Client: Which surface of the target, a Helicobacter pylori restriction endonuclease, does this nanobody cover?

Target: MSEISTYKLIKEKLQAIPNLRHKGSLFEKLSRRFLLEHDSANEYESIKLWSDWELRGNKGDRGIDMVITTTSKEYIAVQCKFHQDSISLNDISTFLSRLQAGVDEVRFKKGIIISTSHLTRAVLEEIEQIRKSKGIDIVEISEEDFILRLIGKSLIPRKLKANSPYAIRKSHAPTK

Starting nanobody: EVQLVESGGGLVQAGGSLRLSCVASGITISFRSMAWYRQPPGNERDWVATIYPRIPLYADSVKGRFTVSRDNAKNTLYLQMNSLEPEDTATYYCWDRFLGIWGQGTLVTVSS

Modelled complex:
């Protein structure tokens, strides 16, 4: 099966998951696998969920799903968007605001948006404006790059593999 | 090792055209955010264009004159530059946004 055919099948299986919370949780797990296997992952000291990130203080989770701490103690904010339509400014405005504001004395060097769709032109223009005005680099990782790289690294979970009759199950809900 | 190698620069008359190439090795550029920057003599690097997975964005100074594209089969990013002006004189760099990796640059000189 070609990588393109495998990608399409995995996308269909992800979209067919009926429980919206399960979809989101699985997508976060896949995103974490992708980030750990990315070419620059050797610069990453840790990848923590927002709720587990010790420097968040008492701030609630409002658009940042994970924080990467680099080996040089820089912080990268990550948002994972499992989304069927294109991602508008409204969909990520809280992430962009939190990224630019930081947390207490902590400032984010970079932002990463991983999605199952793509960013609108308005979002891309805002990303370029933020880079120009604030020096914060915001990276889009498209679904195609994300899924195809996971396939190439053989990191796709068994339940999402082609021809598995049990690819979509709720019997093993992730724990937080 | 990831490498980005630019080519296609040279001397051109104002109003002319050039196409720059950036050949990538060690990464696949399909669906990646890749960019062109330029550094005019004695100045800092300026953003020129970014190609995102679906659409490109351009700096106002080059909009309508420059086109960024990629050939996935050749793993190559292109910058088509038309209606060149003397102020377009610069060393042009390709850049991978995710890895933060730059090419060596290719010099474009536009004579009036």

Consultant: It covers a helix bearing R121, L124, E128 and R131, the strand from D137 to I141, the following helix with E144 and R149, and loop residues including H38 and H118. Nanobody numbering runs sequentially along the chain. All structures and outcomes here are computed, not measured.

Client: The first trial is P53H+F98W. What do the original residues touch?

Consultant: P53 in CDR2 rests on target E140 and S142. F98 in CDR3 lies against target H38, V139 and I141, with a backbone hydrogen bond to K110. Predicted binding is much weaker, with no reliable pose. Either larger ring could crowd its site.

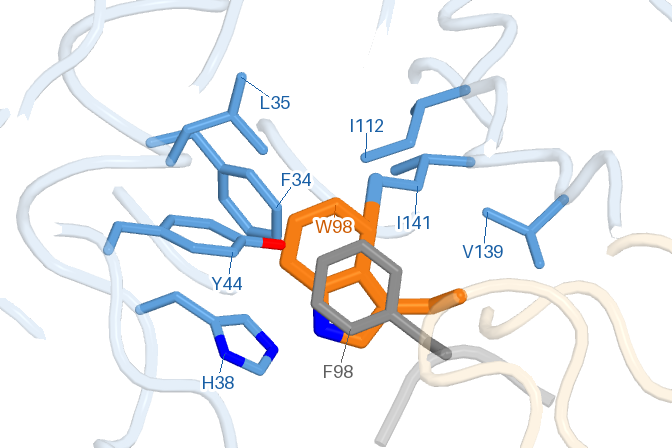
F98W near target H38, V139 and I141, with the old side chain gray, the new one orange and target residues blue. Throughout, dashed lines are the polar contacts of just the one model drawn; some don't hold up in repeat predictions, and the text doesn't count them.

Client: What about S30G+R32G in CDR1?

Consultant: S30 grazes target D145, and R32 sits near the similarly charged target R149. The pair ranks far below the starting design and has no dependable placement. Glycines may loosen the loop enough to outweigh any relief from repulsion.

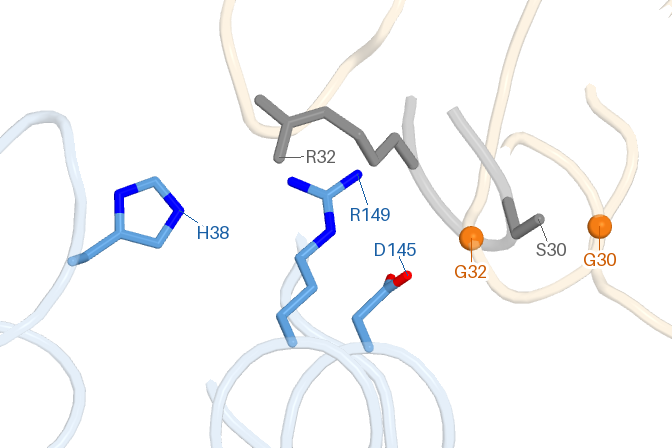
S30G+R32G beside target D145 and R149.

Client: And P56I+R97N?

Consultant: P56 only brushes target R121. R97 forms salt bridges with target E128 and D137 and touches V139, but lies near the positive R131. Predicted affinity increases, making this the incumbent. I56 still just brushes R121, while N97 keeps the V139 contact and hydrogen-bonds to target R131 and the I138 backbone. Binder W95 gains contact with target R131, and binder L99 leaves target D39. Trading repulsion for hydrogen bonds plausibly helps, though neither substitution is tested alone.

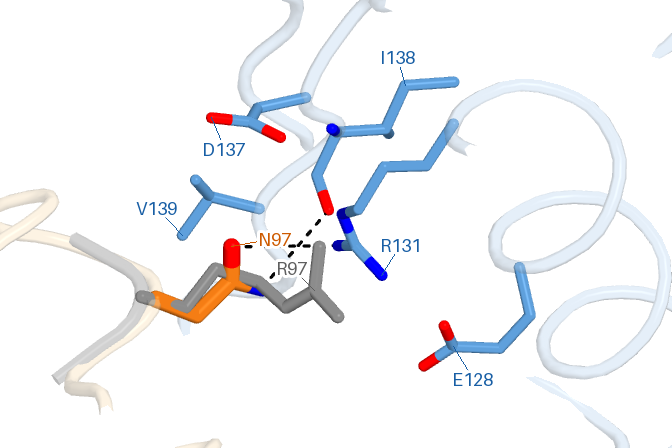
R97N among target E128, R131, D137, I138 and V139.

Client: How does Y52H+R54K fare in CDR2?

Consultant: Y52 leans on target L124 and hydrogen-bonds to E128, while R54 lies against target H118. Predicted binding is greatly reduced, and no convincing pose emerges. Histidine may fall short of E128, and lysine lacks arginine's flat end for packing against a ring.

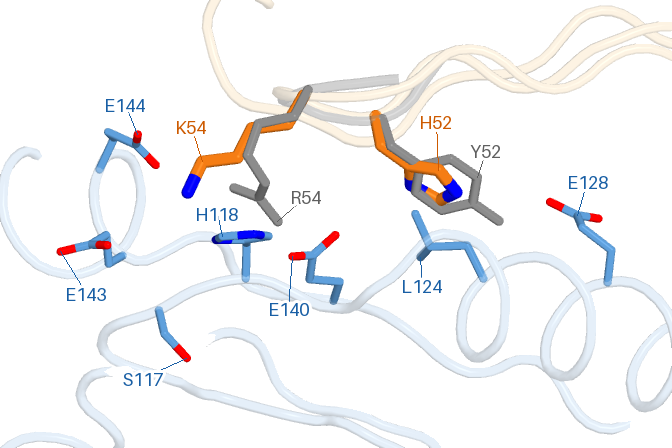
Y52H+R54K overlaid near target H118, L124 and E128.

Client: Next is Y52F+N97R.

Consultant: Y52 bonds to target E128, and N97 to target R131 and the I138 backbone. The variant ranks far lower, without a trustworthy pose. The starting design accommodates R97, so the missing tyrosine hydroxyl is a suspect, but the effects are not separated.

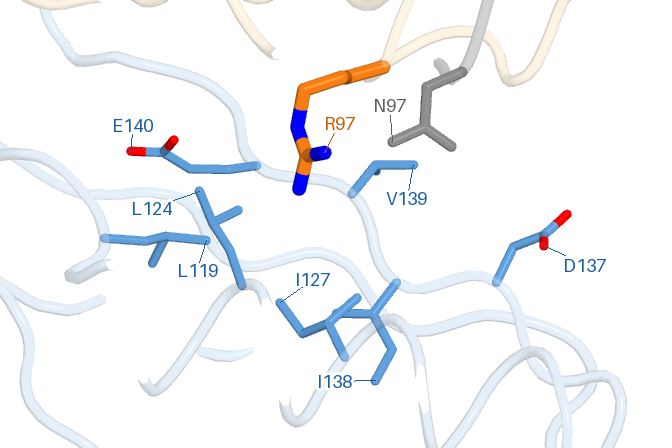
N97R near target D137, I138 and V139.

Client: What does Y52M do alone?

Consultant: It replaces the tyrosine spanning target L124 and E128. This is expected to hurt badly, and the binder's placement becomes uncertain. Methionine is hydrophobic but has neither ring nor hydroxyl, suggesting that greasiness alone is insufficient here.

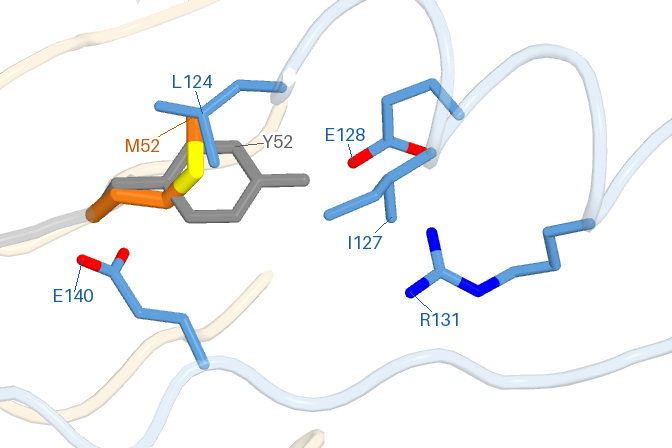
Y52M overlaid near target L124 and E128.

Client: Then comes F31W+I56L.

Consultant: In the incumbent, F31 of CDR1 contacts target E144 and L148, and I56 skims target R121. Predicted affinity decreases sharply. The binder shifts: W31 touches target I4 and L148, L56 has no lasting contact, and binder W47 and T50 lose target E128. Binder Y52 leaves target L124 for H118 and E140. The bulkier tryptophan may drive the shift, though I56L could contribute.

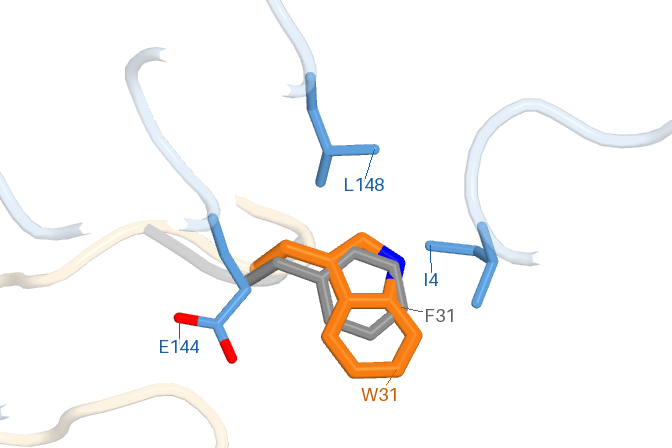
F31W overlaid near target I4, E144 and L148.

Client: Where does S33I+P53A land?

Consultant: S33 in CDR1 hardly reaches target E140, while P53 sits on E140 and S142. It lands far lower in the ranking. In a shifted pose, I33 meets target L124 and A53 makes no consistent contact. Binder R32 gains a salt bridge to target D145, but binder W47 and Y52 lose target E128. The new contacts apparently cannot replace the old.

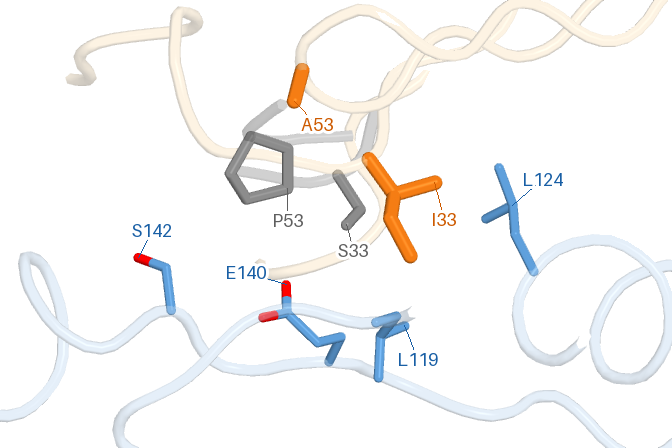
S33I+P53A near target L124, E140 and S142.

Client: How about R54Y?

Consultant: R54 rests against target H118. With tyrosine, predicted binding is far weaker. Y54 still touches H118, but binder T50, P53 and W95 lose their respective contacts with target E128, S142 and R131. Touching H118 seems insufficient. Arginine's charge may matter, since it pairs with target E144 in the starting model.

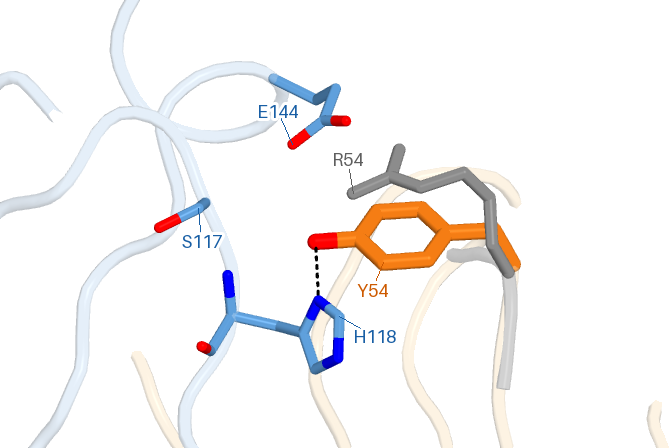
R54Y overlaid near target H118 and E144.

Client: And R54G?

Consultant: This removes the side chain lying on target H118, and predicted affinity decreases steeply. G54 has no stable contact and the binder moves, with W47 and T50 leaving target E128 and Y52 leaving target L124, despite new contacts elsewhere. Arginine probably helps hold CDR2 in position.

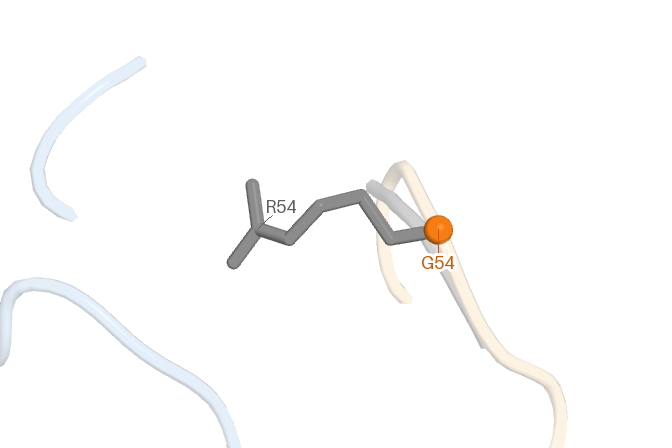
R54G in an overlay, with no target residue close enough to draw.

Client: What happens with T50L+F98H?

Consultant: T50 in CDR2 hydrogen-bonds to target E128, and F98 nestles against target H38, V139 and I141. Together the substitutions are expected to hurt greatly, leaving no credible pose. Leucine cannot make threonine's side-chain bond, and histidine is smaller and more polar than phenylalanine, so either could be responsible.

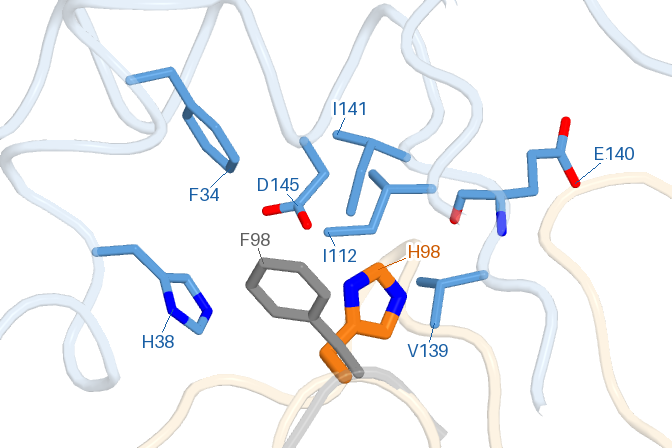
F98H overlaid near target H38, V139 and I141.

Client: What about F98Y?

Consultant: F98 has those same ring contacts, plus its backbone bond to target K110. Predicted binding is improved, and this becomes the incumbent. Y98 keeps all of them and adds a hydrogen bond to target H38, while binder L99 regains target D39. The hydroxyl likely supplies a polar partner without disturbing the ring's fit.

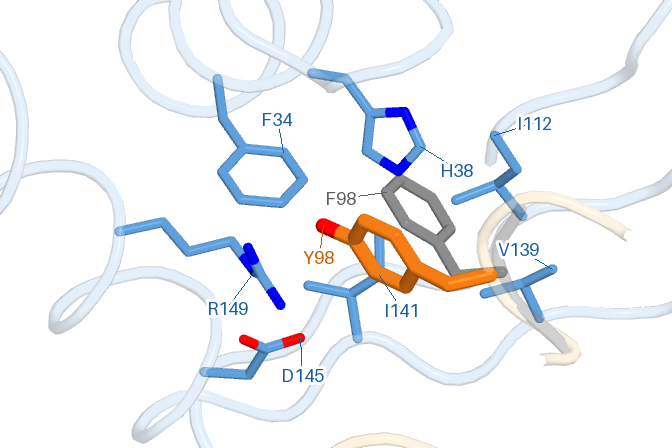
F98Y beside target H38, V139 and I141.

Client: Next, I55L+L99Q.

Consultant: I55 in CDR2 covers target R121 and L124, and L99 in CDR3 touches target D39 and S40. The design ranks much lower, with no secure placement. Altered branching at 55 or added polarity at 99 might spoil the packing, but the contacts do not settle which.

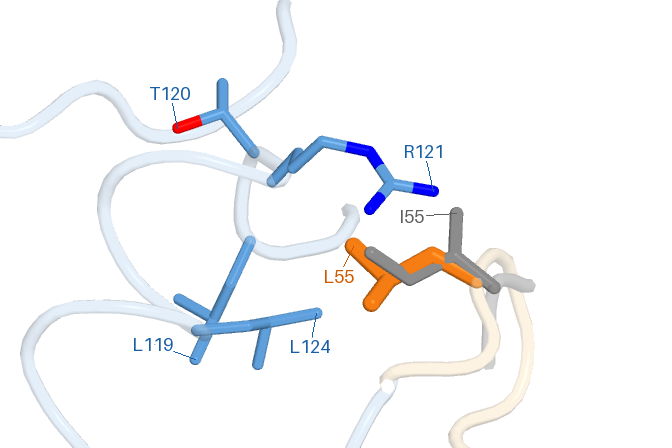
I55L overlaid near target R121 and L124.

Client: How does R32E+N97V compare?

Consultant: R32 is close to target R149, and N97 bonds to target R131 and the I138 backbone. Predicted binding is reduced by a wide margin, and the pose is unresolved. Glutamate could attract R149 but also repel target D145, and valine cannot make asparagine's side-chain hydrogen bonds.

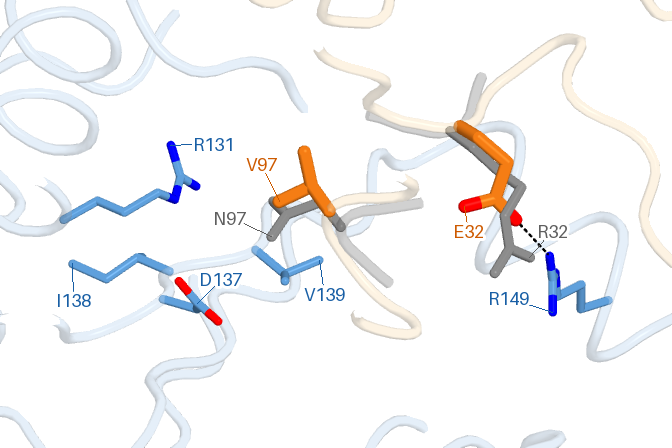
R32E+N97V near target R131, I138 and R149.

Client: And Y52P?

Consultant: Y52 still packs against target L124 and bonds to E128. Predicted affinity decreases heavily, with no reliable pose. Proline lacks the aromatic ring and hydroxyl, and may also distort CDR2. Every replacement tried here drops that hydroxyl, which fits a role for the E128 bond.

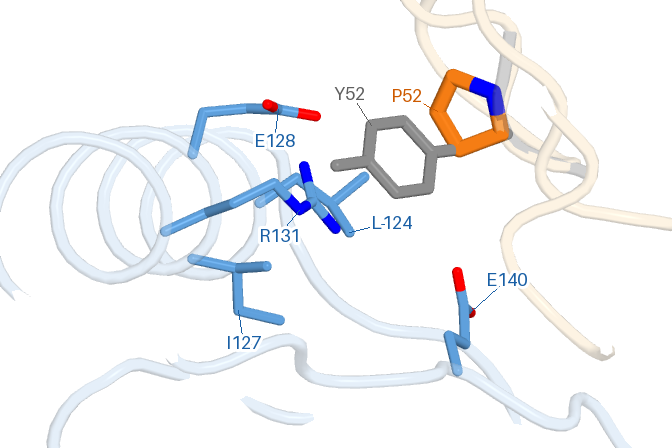
Y52P overlaid near target L124 and E128.

Client: What does P53F do?

Consultant: P53 fits against target E140 and S142. Phenylalanine is expected to hurt severely and yields no dependable pose. Since variants with alanine and histidine also rank far lower, proline's particular shape and backbone constraint may matter more than size alone.

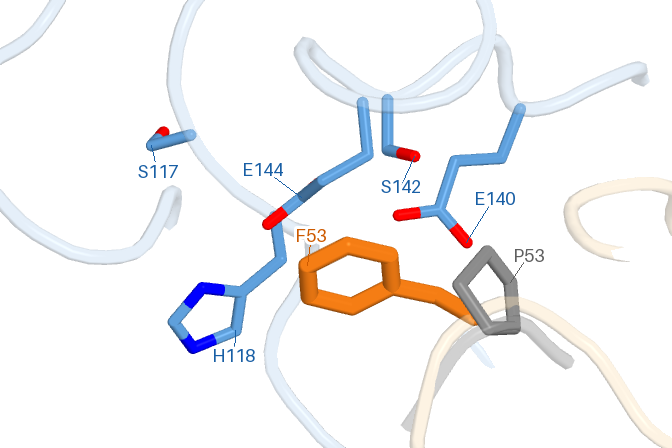
P53F overlaid near target E140 and S142.

Client: Which design is best overall?

Consultant: The one carrying P56I+R97N+F98Y. Its predicted binding is far stronger than the starting design's, and its interface is modelled with confidence.

Final nanobody: EVQLVESGGGLVQAGGSLRLSCVASGITISFRSMAWYRQPPGNERDWVATIYPRIILYADSVKGRFTVSRDNAKNTLYLQMNSLEPEDTATYYCWDNYLGIWGQGTLVTVSS

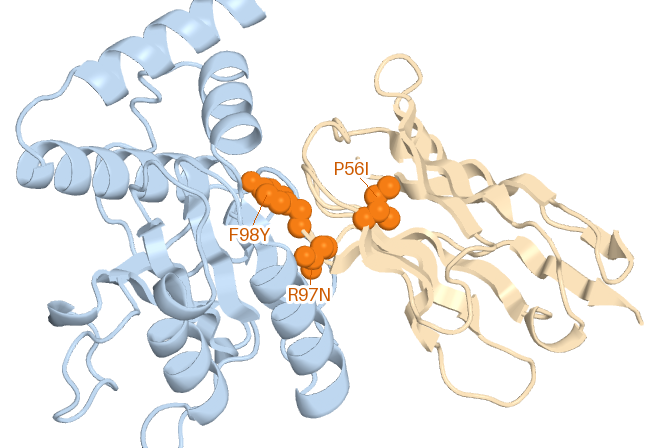
The final complex, with the target pale blue, the binder pale orange and side chains that differ from the start as orange spheres.

Client: So what does this target want from a binder?

Consultant: The predictions favor keeping CDR2 closely fitted: T50 and Y52 donating hydrogen bonds to target E128, a rigid P53 over target E140 and S142, R54 reaching target H118 and E144, and hydrophobic I55 and L57 on target R121 and L124. In CDR3, they favor tyrosine at 98, packing on target V139 and I141 while bonding to H38. A neutral, polar asparagine at 97 appears to suit target R131 and the I138 backbone, although its benefit is not separated from P56I. Binder F31 and L99 cover the edges.

They argue against replacing Y52, P53 or R54, and against gaining peripheral contacts at the cost of those with target E128. More tentatively, because the evidence comes from paired substitutions, avoid glycines in CDR1, tryptophan at 31 or 98, and nonpolar side chains at 50 or 97.